An arginine on a helix of the bacterial toxin RelG marked this site: the starting nanobody's CDR3 loop gathered around it, offering backbone hydrogen bonds and aromatic side chains.

RelG sequence: MVLYKILWKKSAEKDLKNIPHKLINRIIEVIDSLSKNPLPPRVRKITGSVNLYRLRIGDYRIIYEVNSNIKNVMIIYIRNRKDVYK

Starting nanobody: EVQLVESGGGVVQPGGSLRLSCAASGFTISSKGMYWYRQAAGIERELIASIVSIGLTIYADSVKGRFTISRDNSENTMYLQMNSLRAEDTGLYYCVKIDYLDLYDFDAPEIEHWGQGTLVTVSS

Here is the predicted structure of the unmutated complex.
């Protein structure tokens, strides 16, 4: 099985600065796990999208895109659920 | 067996520098997120620096710009370079590894591995 490449939008890189220091390593380990399985249990496809997904981790949501043709996962947002859709 | 051994602590004047080491055994340091905590007398332990599995480094505001976390995968060792030391940096410094039993469930138990600590004293 070929692993997916994890790519980051600038928005997601900026979002890391807002994550409490005690949680950030765990959230990054979740993201690293997407390289092996981009569709883990409890992931939700975003309604009306072709390939956008939402994964809930505690109070945070990870929004990402999966391109299965080229084996890429693009991390778009990592936000507290109160701030989703901004 | 996971073991973490800190070293490099000592007495230093304000403005000085120290480099702490954390020698790891029982796992490959490059595959895990690793942490530095410190504890001053009478104060709760403070998370001050992390290096995550993809190499991203994260710092508490109290040390940002002065401390640098790094690792040497060939030595299986993590480092903390401490510059511009201040009296408030005095404390016992620990390296820490956390194993998550269920990565996706924040209520599930986790296993914390702590070193013995290395003492840093900043005094004039």
């Amino acid at each position: 099985m070929v692993l997916y490449k994890i790519l980051w939008k600038k928005s997601a890189e900026k979002d890391l600065k807002n994550i409490p220091h005690k949680l950030i390593n765990r959230i990054i380990e979740v993201i690293d796990s997407l390289s092996k399985n981009p569709l883990p249990p409890r992931v939700r496809k975003i309604t009306g999208s072709v390939n956008l997904y939402r994964l809930r981790i505690g109070d945070y949501r990870i929004i990402y895109e999966v391109n299965s043709n080229i084996k890429n996962v693009m991390i778009i947002y990592i936000r507290n659920r109160k701030d989703v859709y901004k | 067996e996971v073991q973490l051994v800190e070293s490099g602590g000592g007495v230093v004047q304000p403005g000085g520098s120290l480099r702490l080491s954390c020698a790891a055994s029982g796992f490959t340091i490059s595959s895990k997120g690793m942490y530095w905590y410190r504890q001053a007398a009478g104060i709760e332990r403070e998370l001050i620096a992390s290096i995550v599995s993809i190499g991203l480094t994260i710092y508490a505001d109290s040390v940002k710009g002065r401390f640098t976390i790094s690792r040497d995968n060939s030595e299986n060792t993590m480092y903390l370079q401490m510059n511009s030391l201040r009296a408030e940096d005095t404390g016992l410094y620990y390296c820490v590894k956390i194993d998550y039993l269920d990565l996706y469930d924040f209520d599930a138990p986790e296993i914390e591995h702590w070193g013995q600590g290395t003492l840093v004293t900043v005094s004039s």

Numbering ran sequentially along each chain, without an antibody scheme, making that arginine R26. Nearby, the binder's CDR1 met target N25, and CDR2 stretched from target L16 to D32. All structures were modelled, and every statement about binding came from a prediction rather than a measurement. Each round mutated the reference, meaning the best nanobody so far.

Round 1 tried Y35R, which underperformed severely in silico. The CDR1 tyrosine had rested against target N25 and hydrogen-bonded to it, whereas the arginine variant could not be placed reliably. A flexible, charged chain was probably a poor substitute for the ring.

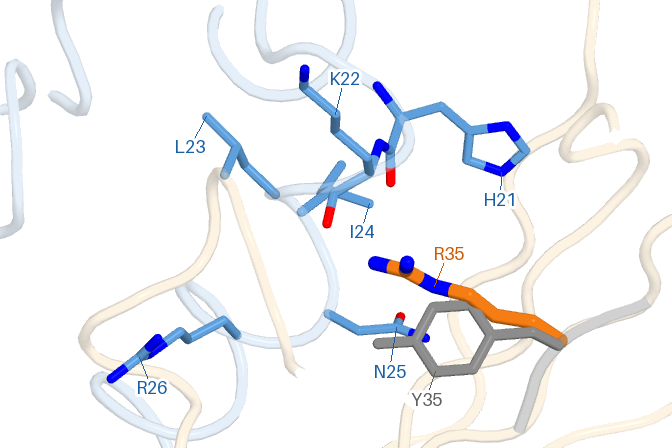
Y35R overlaid on the earlier pose beside target H21 through R26, with the old side chain gray, the new one orange and target residues blue. Each close-up shows one of several predicted models, with close polar atoms joined by dashes; the description keeps to bonds found in a majority of the models.

In round 2, M34Y+Y100T was predicted to be very harmful. Binder M34 had only grazed target N25, while Y100 in CDR3 had lain across target R26 and E29. No dependable pose emerged. Losing that aromatic cover was a plausible cause, though the bulkier residue at 34 could have contributed.

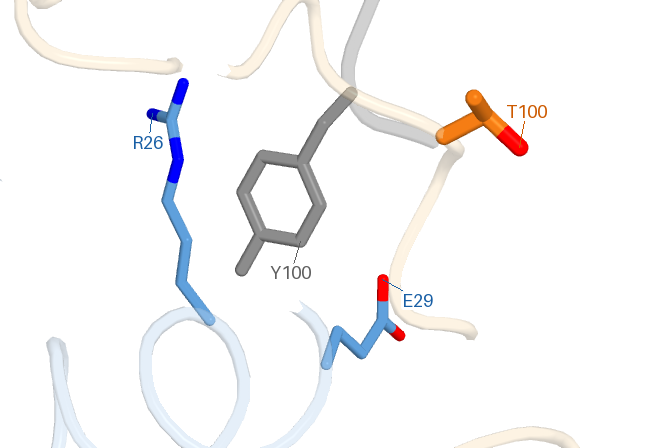
Y100T overlaid on the earlier pose, with target R26 and E29.

Round 3's mutation, F106P, outperformed the reference in silico and was carried forward. Proline touched the same target residues as phenylalanine (L23, R26, I57 and G58), while binder Y104 lost its hydrogen bond to target S33. The contacts did not explain the gain; proline may have stiffened CDR3 in a suitable shape.

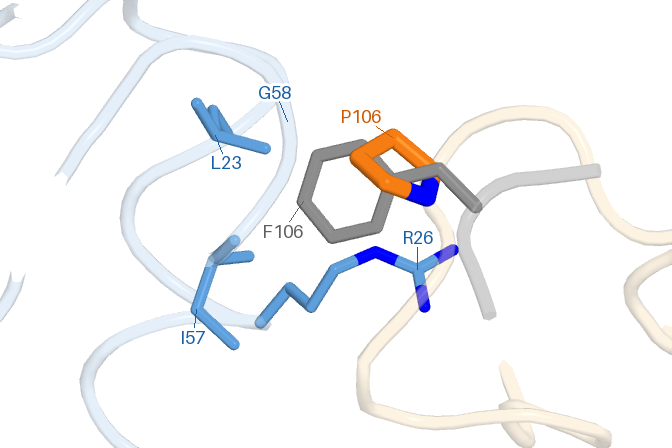
F106P beside target L23, R26, I57 and G58.

G55D+L103G, in round 4, was expected to hurt badly. G55 in CDR2 had made no lasting contact, but L103 had leaned on target E29 and V30 while its backbone bonded to R26. The variant's placement was uncertain. Glycine may have removed packing and loosened CDR3, although the aspartate's effect could not be separated.

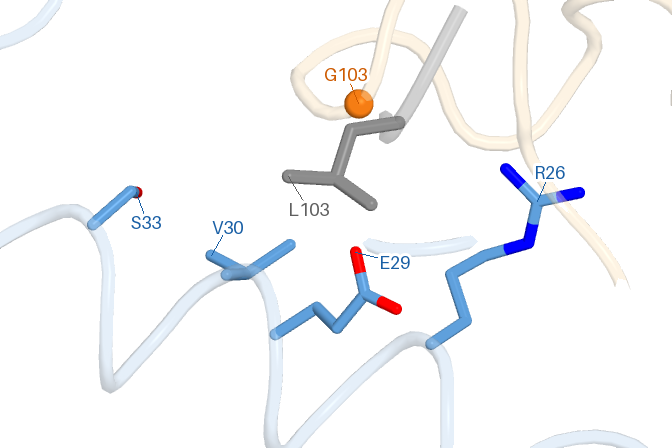
L103G overlaid on the earlier pose, with target R26, E29, V30 and S33.

Round 5 introduced L103Q+P106G and underperformed by a wide margin in silico. The old residues had covered nonpolar spots on RelG, leucine at V30 and proline at L23 and I57. Their replacements yielded no trustworthy complex, perhaps because a more polar, more mobile loop fitted that surface poorly.

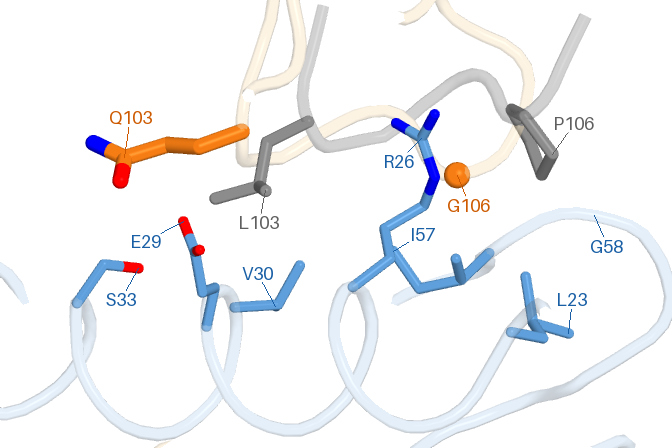
L103Q+P106G overlaid on the earlier pose, near target L23, R26, V30 and I57.

For round 6, G33E+Y35R was predicted to be strongly harmful. Glutamate turned glycine's faint contacts into hydrogen bonds with target N25 and E29, but arginine scarcely reached N25. Binder L47 also left target H21 and K22, and binder S50 lost its backbone bond to H21. The new contacts evidently failed to rescue Y35R.

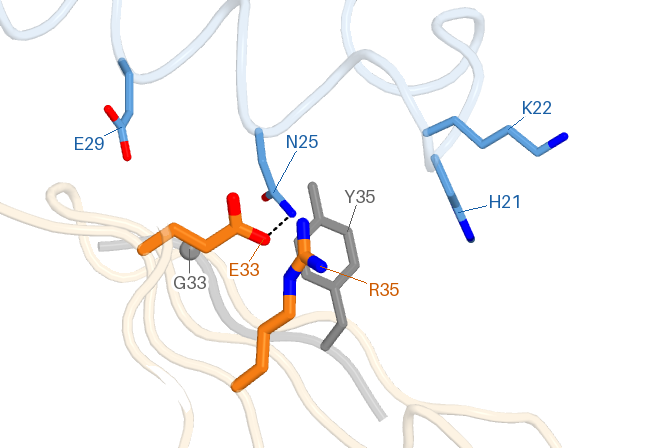
G33E+Y35R with target H21, K22, N25 and E29.

In round 7, S50T+I58Y was expected to help, and both CDR2 mutations joined the reference. Threonine gave up serine's hydrogen bonds to target H21. Tyrosine kept isoleucine's packing on target H21 and I24 and bonded to the backbone of L16. Binder Y100 also gained contact with target N25 and a bond to R26's backbone. These additions may have outweighed the loss, but neither mutation was tested alone.

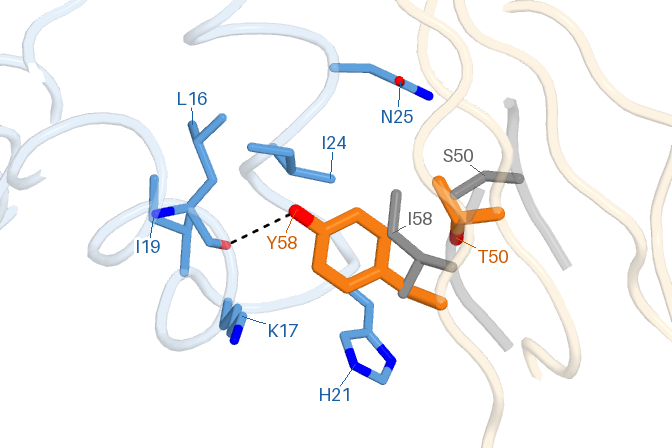
S50T+I58Y near target L16, H21, I24 and N25.

G33A underperformed in silico in round 8. Where glycine had just brushed target N25, alanine pressed on E29. Binder Y35 switched its hydrogen bond from N25 to E29, binder V52 left target I24, and binder I54 moved from target I28 to I6. Even a methyl group seemed enough to shift the fit.

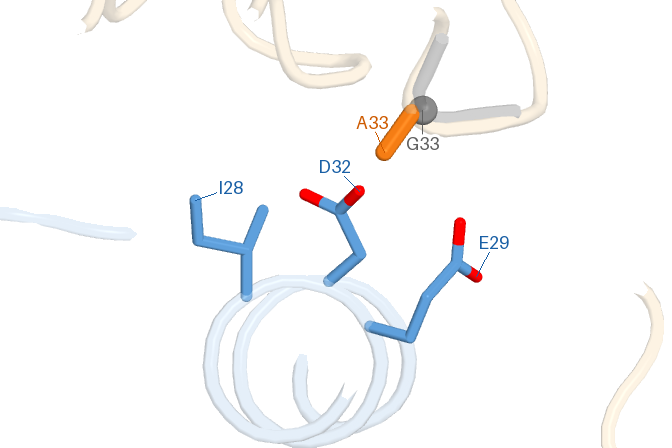
G33A with the old binder overlaid on the new pose, near target I28, E29 and D32.

Round 9 tested Y100D+Y104I, which was predicted to be highly harmful. Y100 had covered target N25, R26 and E29, and Y104 had spanned target V30, P40, R42, L55 and I57. The variant found no reliable position. Reduced coverage and an acid near E29 were both possible reasons.

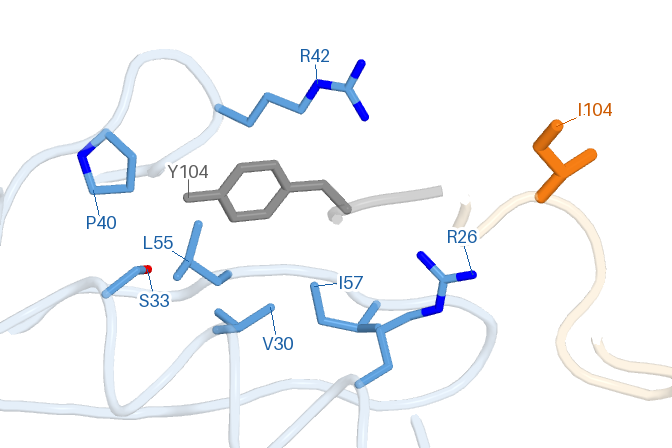
Y104I overlaid on the earlier pose, near target V30, P40, R42, L55 and I57.

L103P, in round 10, was expected to hurt. Proline retained target V30 but lost leucine's contact with E29 and backbone bond to R26. Binder Y100 also lost its bond to R26, and binder Y104 slipped off target P40 and I57. Proline's constrained backbone probably distorted this part of the loop.

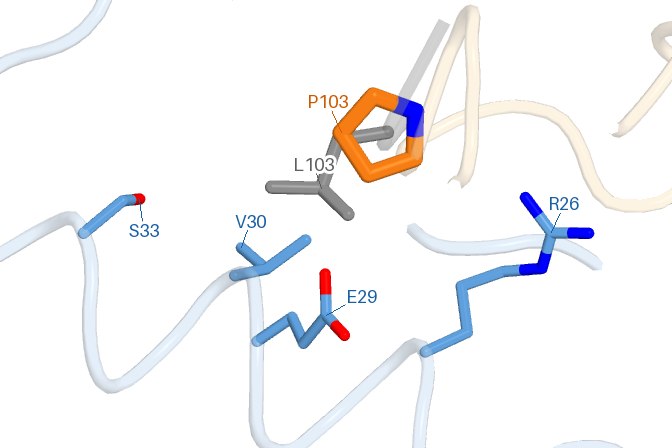
L103P with target R26, E29, V30 and S33.

With S53T+Y100L, round 11 underperformed in silico. Threonine failed to keep serine's hydrogen bond to target D32. Leucine still touched target R26, but without tyrosine's bond to its backbone or reach to N25 and E29. Either loss could have accounted for the decline.

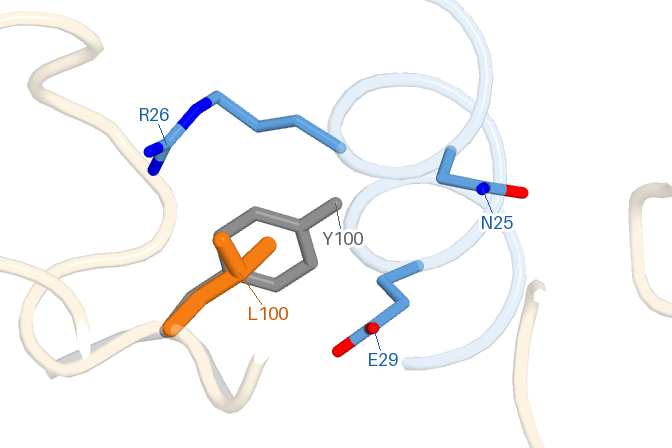
Y100L beside target N25, R26 and E29.

Round 12 brought V52Y+E110Q, which was predicted to be helpful and became the reference. Tyrosine occupied valine's patch on target I24, N25 and I28, while glutamine surrendered a salt bridge to R26. Binder G33 and Y100 gained hydrogen bonds to N25, although Y100 stopped packing there, and binder I54 reached target W8. Binder Y58 let go of target L16 and I24. The larger ring may have reseated the nanobody, but the credit belonged to the pair.

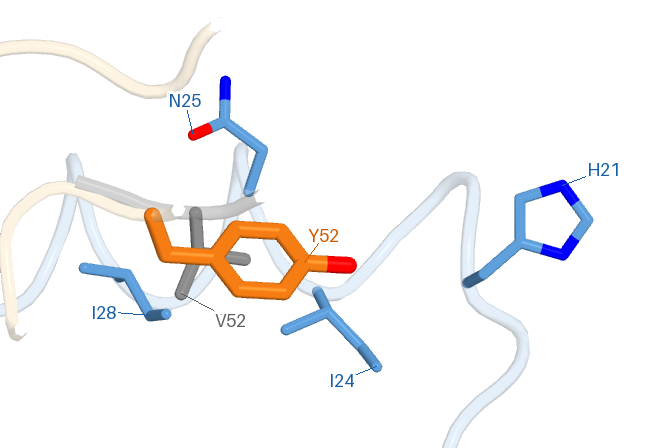
V52Y with target H21, I24, N25 and I28.

In round 13, S53R+L56G was expected to hurt greatly. Arginine replaced serine's hydrogen bond to target D32 with a salt bridge, while glycine abandoned leucine's contact with target L16. Binder Q110 gained a bond to R26, but binder G33 and Y100 lost theirs to target N25, and binder Y104 left target I57. The charge pair apparently could not offset the disruption, and may have added to it.

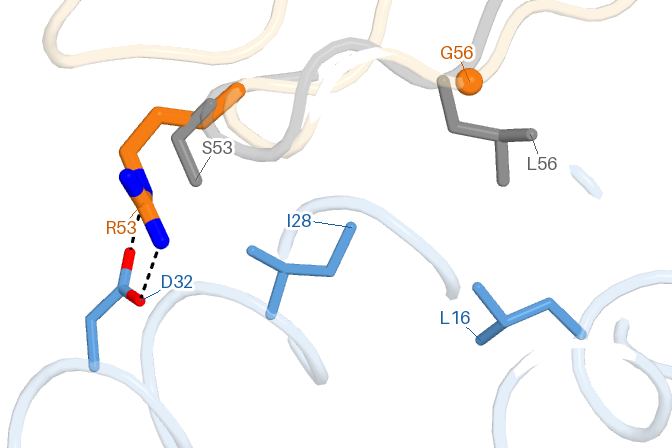
S53R+L56G beside target L16, I28 and D32.

D105N, in round 14, was predicted to be harmless but no real improvement, so the reference stood. Both residues bonded to target R26 through their backbone, which probably made the charge dispensable. Binder Y100 regained its bond to R26's backbone without evident benefit.

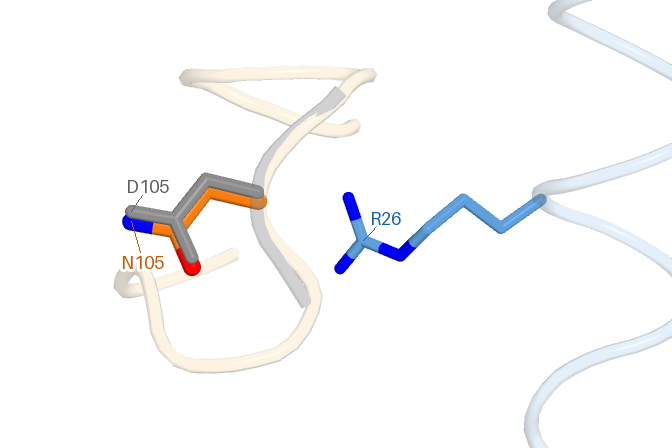
D105N beside target R26.

Round 15 tried Y52V+Y100D, which underperformed heavily in silico. Valine touched the same target residues as tyrosine, and binder Y58 recovered its earlier contacts. Aspartate formed a salt bridge with target R26, but lost the bond to N25 and sat close to negatively charged E29. Binder G33, Y104 and P106 each lost contact too. Repulsion and the missing ring at 100 were plausible causes, alongside the reversion at 52.

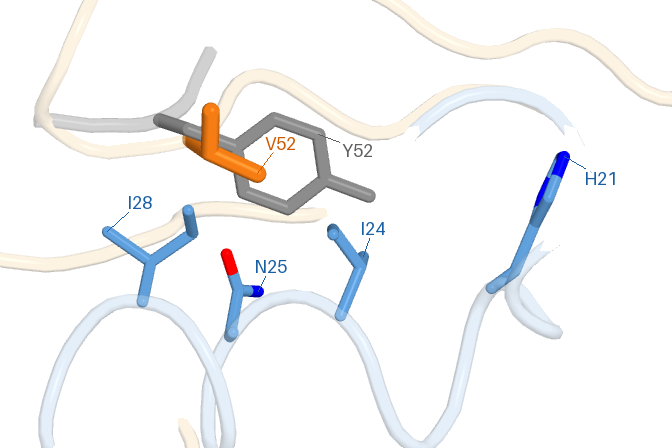
Y52V with target H21, I24, N25 and I28.

For round 16, Y35D+P106V was predicted to be harmful. Aspartate lost tyrosine's packing on target N25 and merely skimmed H21, which gained a bond from binder Y52. Valine preserved proline's contacts. That pattern pointed toward position 35, though a looser CDR3 could also have mattered.

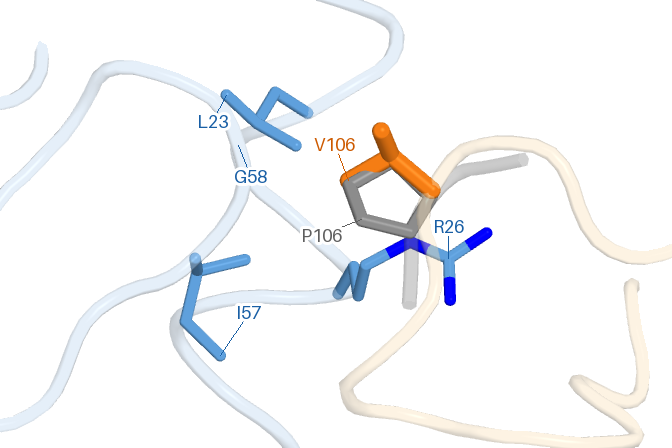
P106V beside target L23, R26, I57 and G58.

In round 17, S53N was expected to hurt. Serine's hydrogen bond to target D32 disappeared, leaving asparagine in only glancing contact with target I28 and D32. Polarity alone seemed insufficient without serine's short reach and geometry.

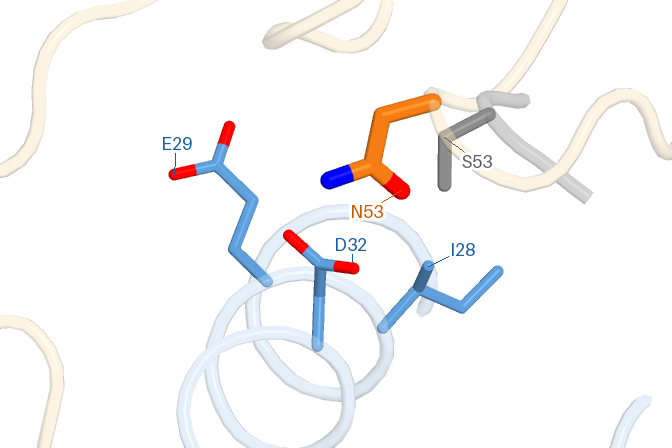
S53N with target I28, E29 and D32.

The best design was the one from round 12, carrying S50T+V52Y+I58Y+F106P+E110Q. It far outperformed the start in silico, and its interface was modelled with confidence.

Final nanobody: EVQLVESGGGVVQPGGSLRLSCAASGFTISSKGMYWYRQAAGIERELIATIYSIGLTYYADSVKGRFTISRDNSENTMYLQMNSLRAEDTGLYYCVKIDYLDLYDPDAPQIEHWGQGTLVTVSS

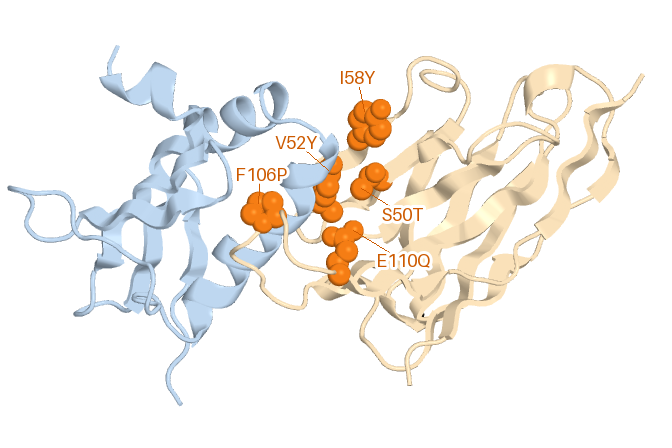
The whole final complex, with RelG pale blue, the nanobody pale orange and side chains that differ from the start as orange spheres.

Overall, the predictions favored a binder that held target R26 through the backbone of CDR3 residues 102, 103 and 105, with no need for an acid at 105 or 110. Around that arginine they favored nonpolar cover: leucine at 103 over target V30, tyrosine at 104 over target V30, L55 and I57, and proline at 106 against target L23 and I57. Near target N25, they favored tyrosines at binder positions 35, 52 and 100, with glycine at 33. In CDR2, the preferred design set a small serine at 53 against target D32 and leucine at 56 against target L16. Support for positions 52, 56, 100, 104 and 110 came only from paired mutations.

The predictions disfavored charge at 35, added bulk at 33 or 53, proline at 103, and combinations that stripped away rings or leucines or put an acid beside target E29. A new salt bridge was not expected to rescue a design that had lost the surrounding fit.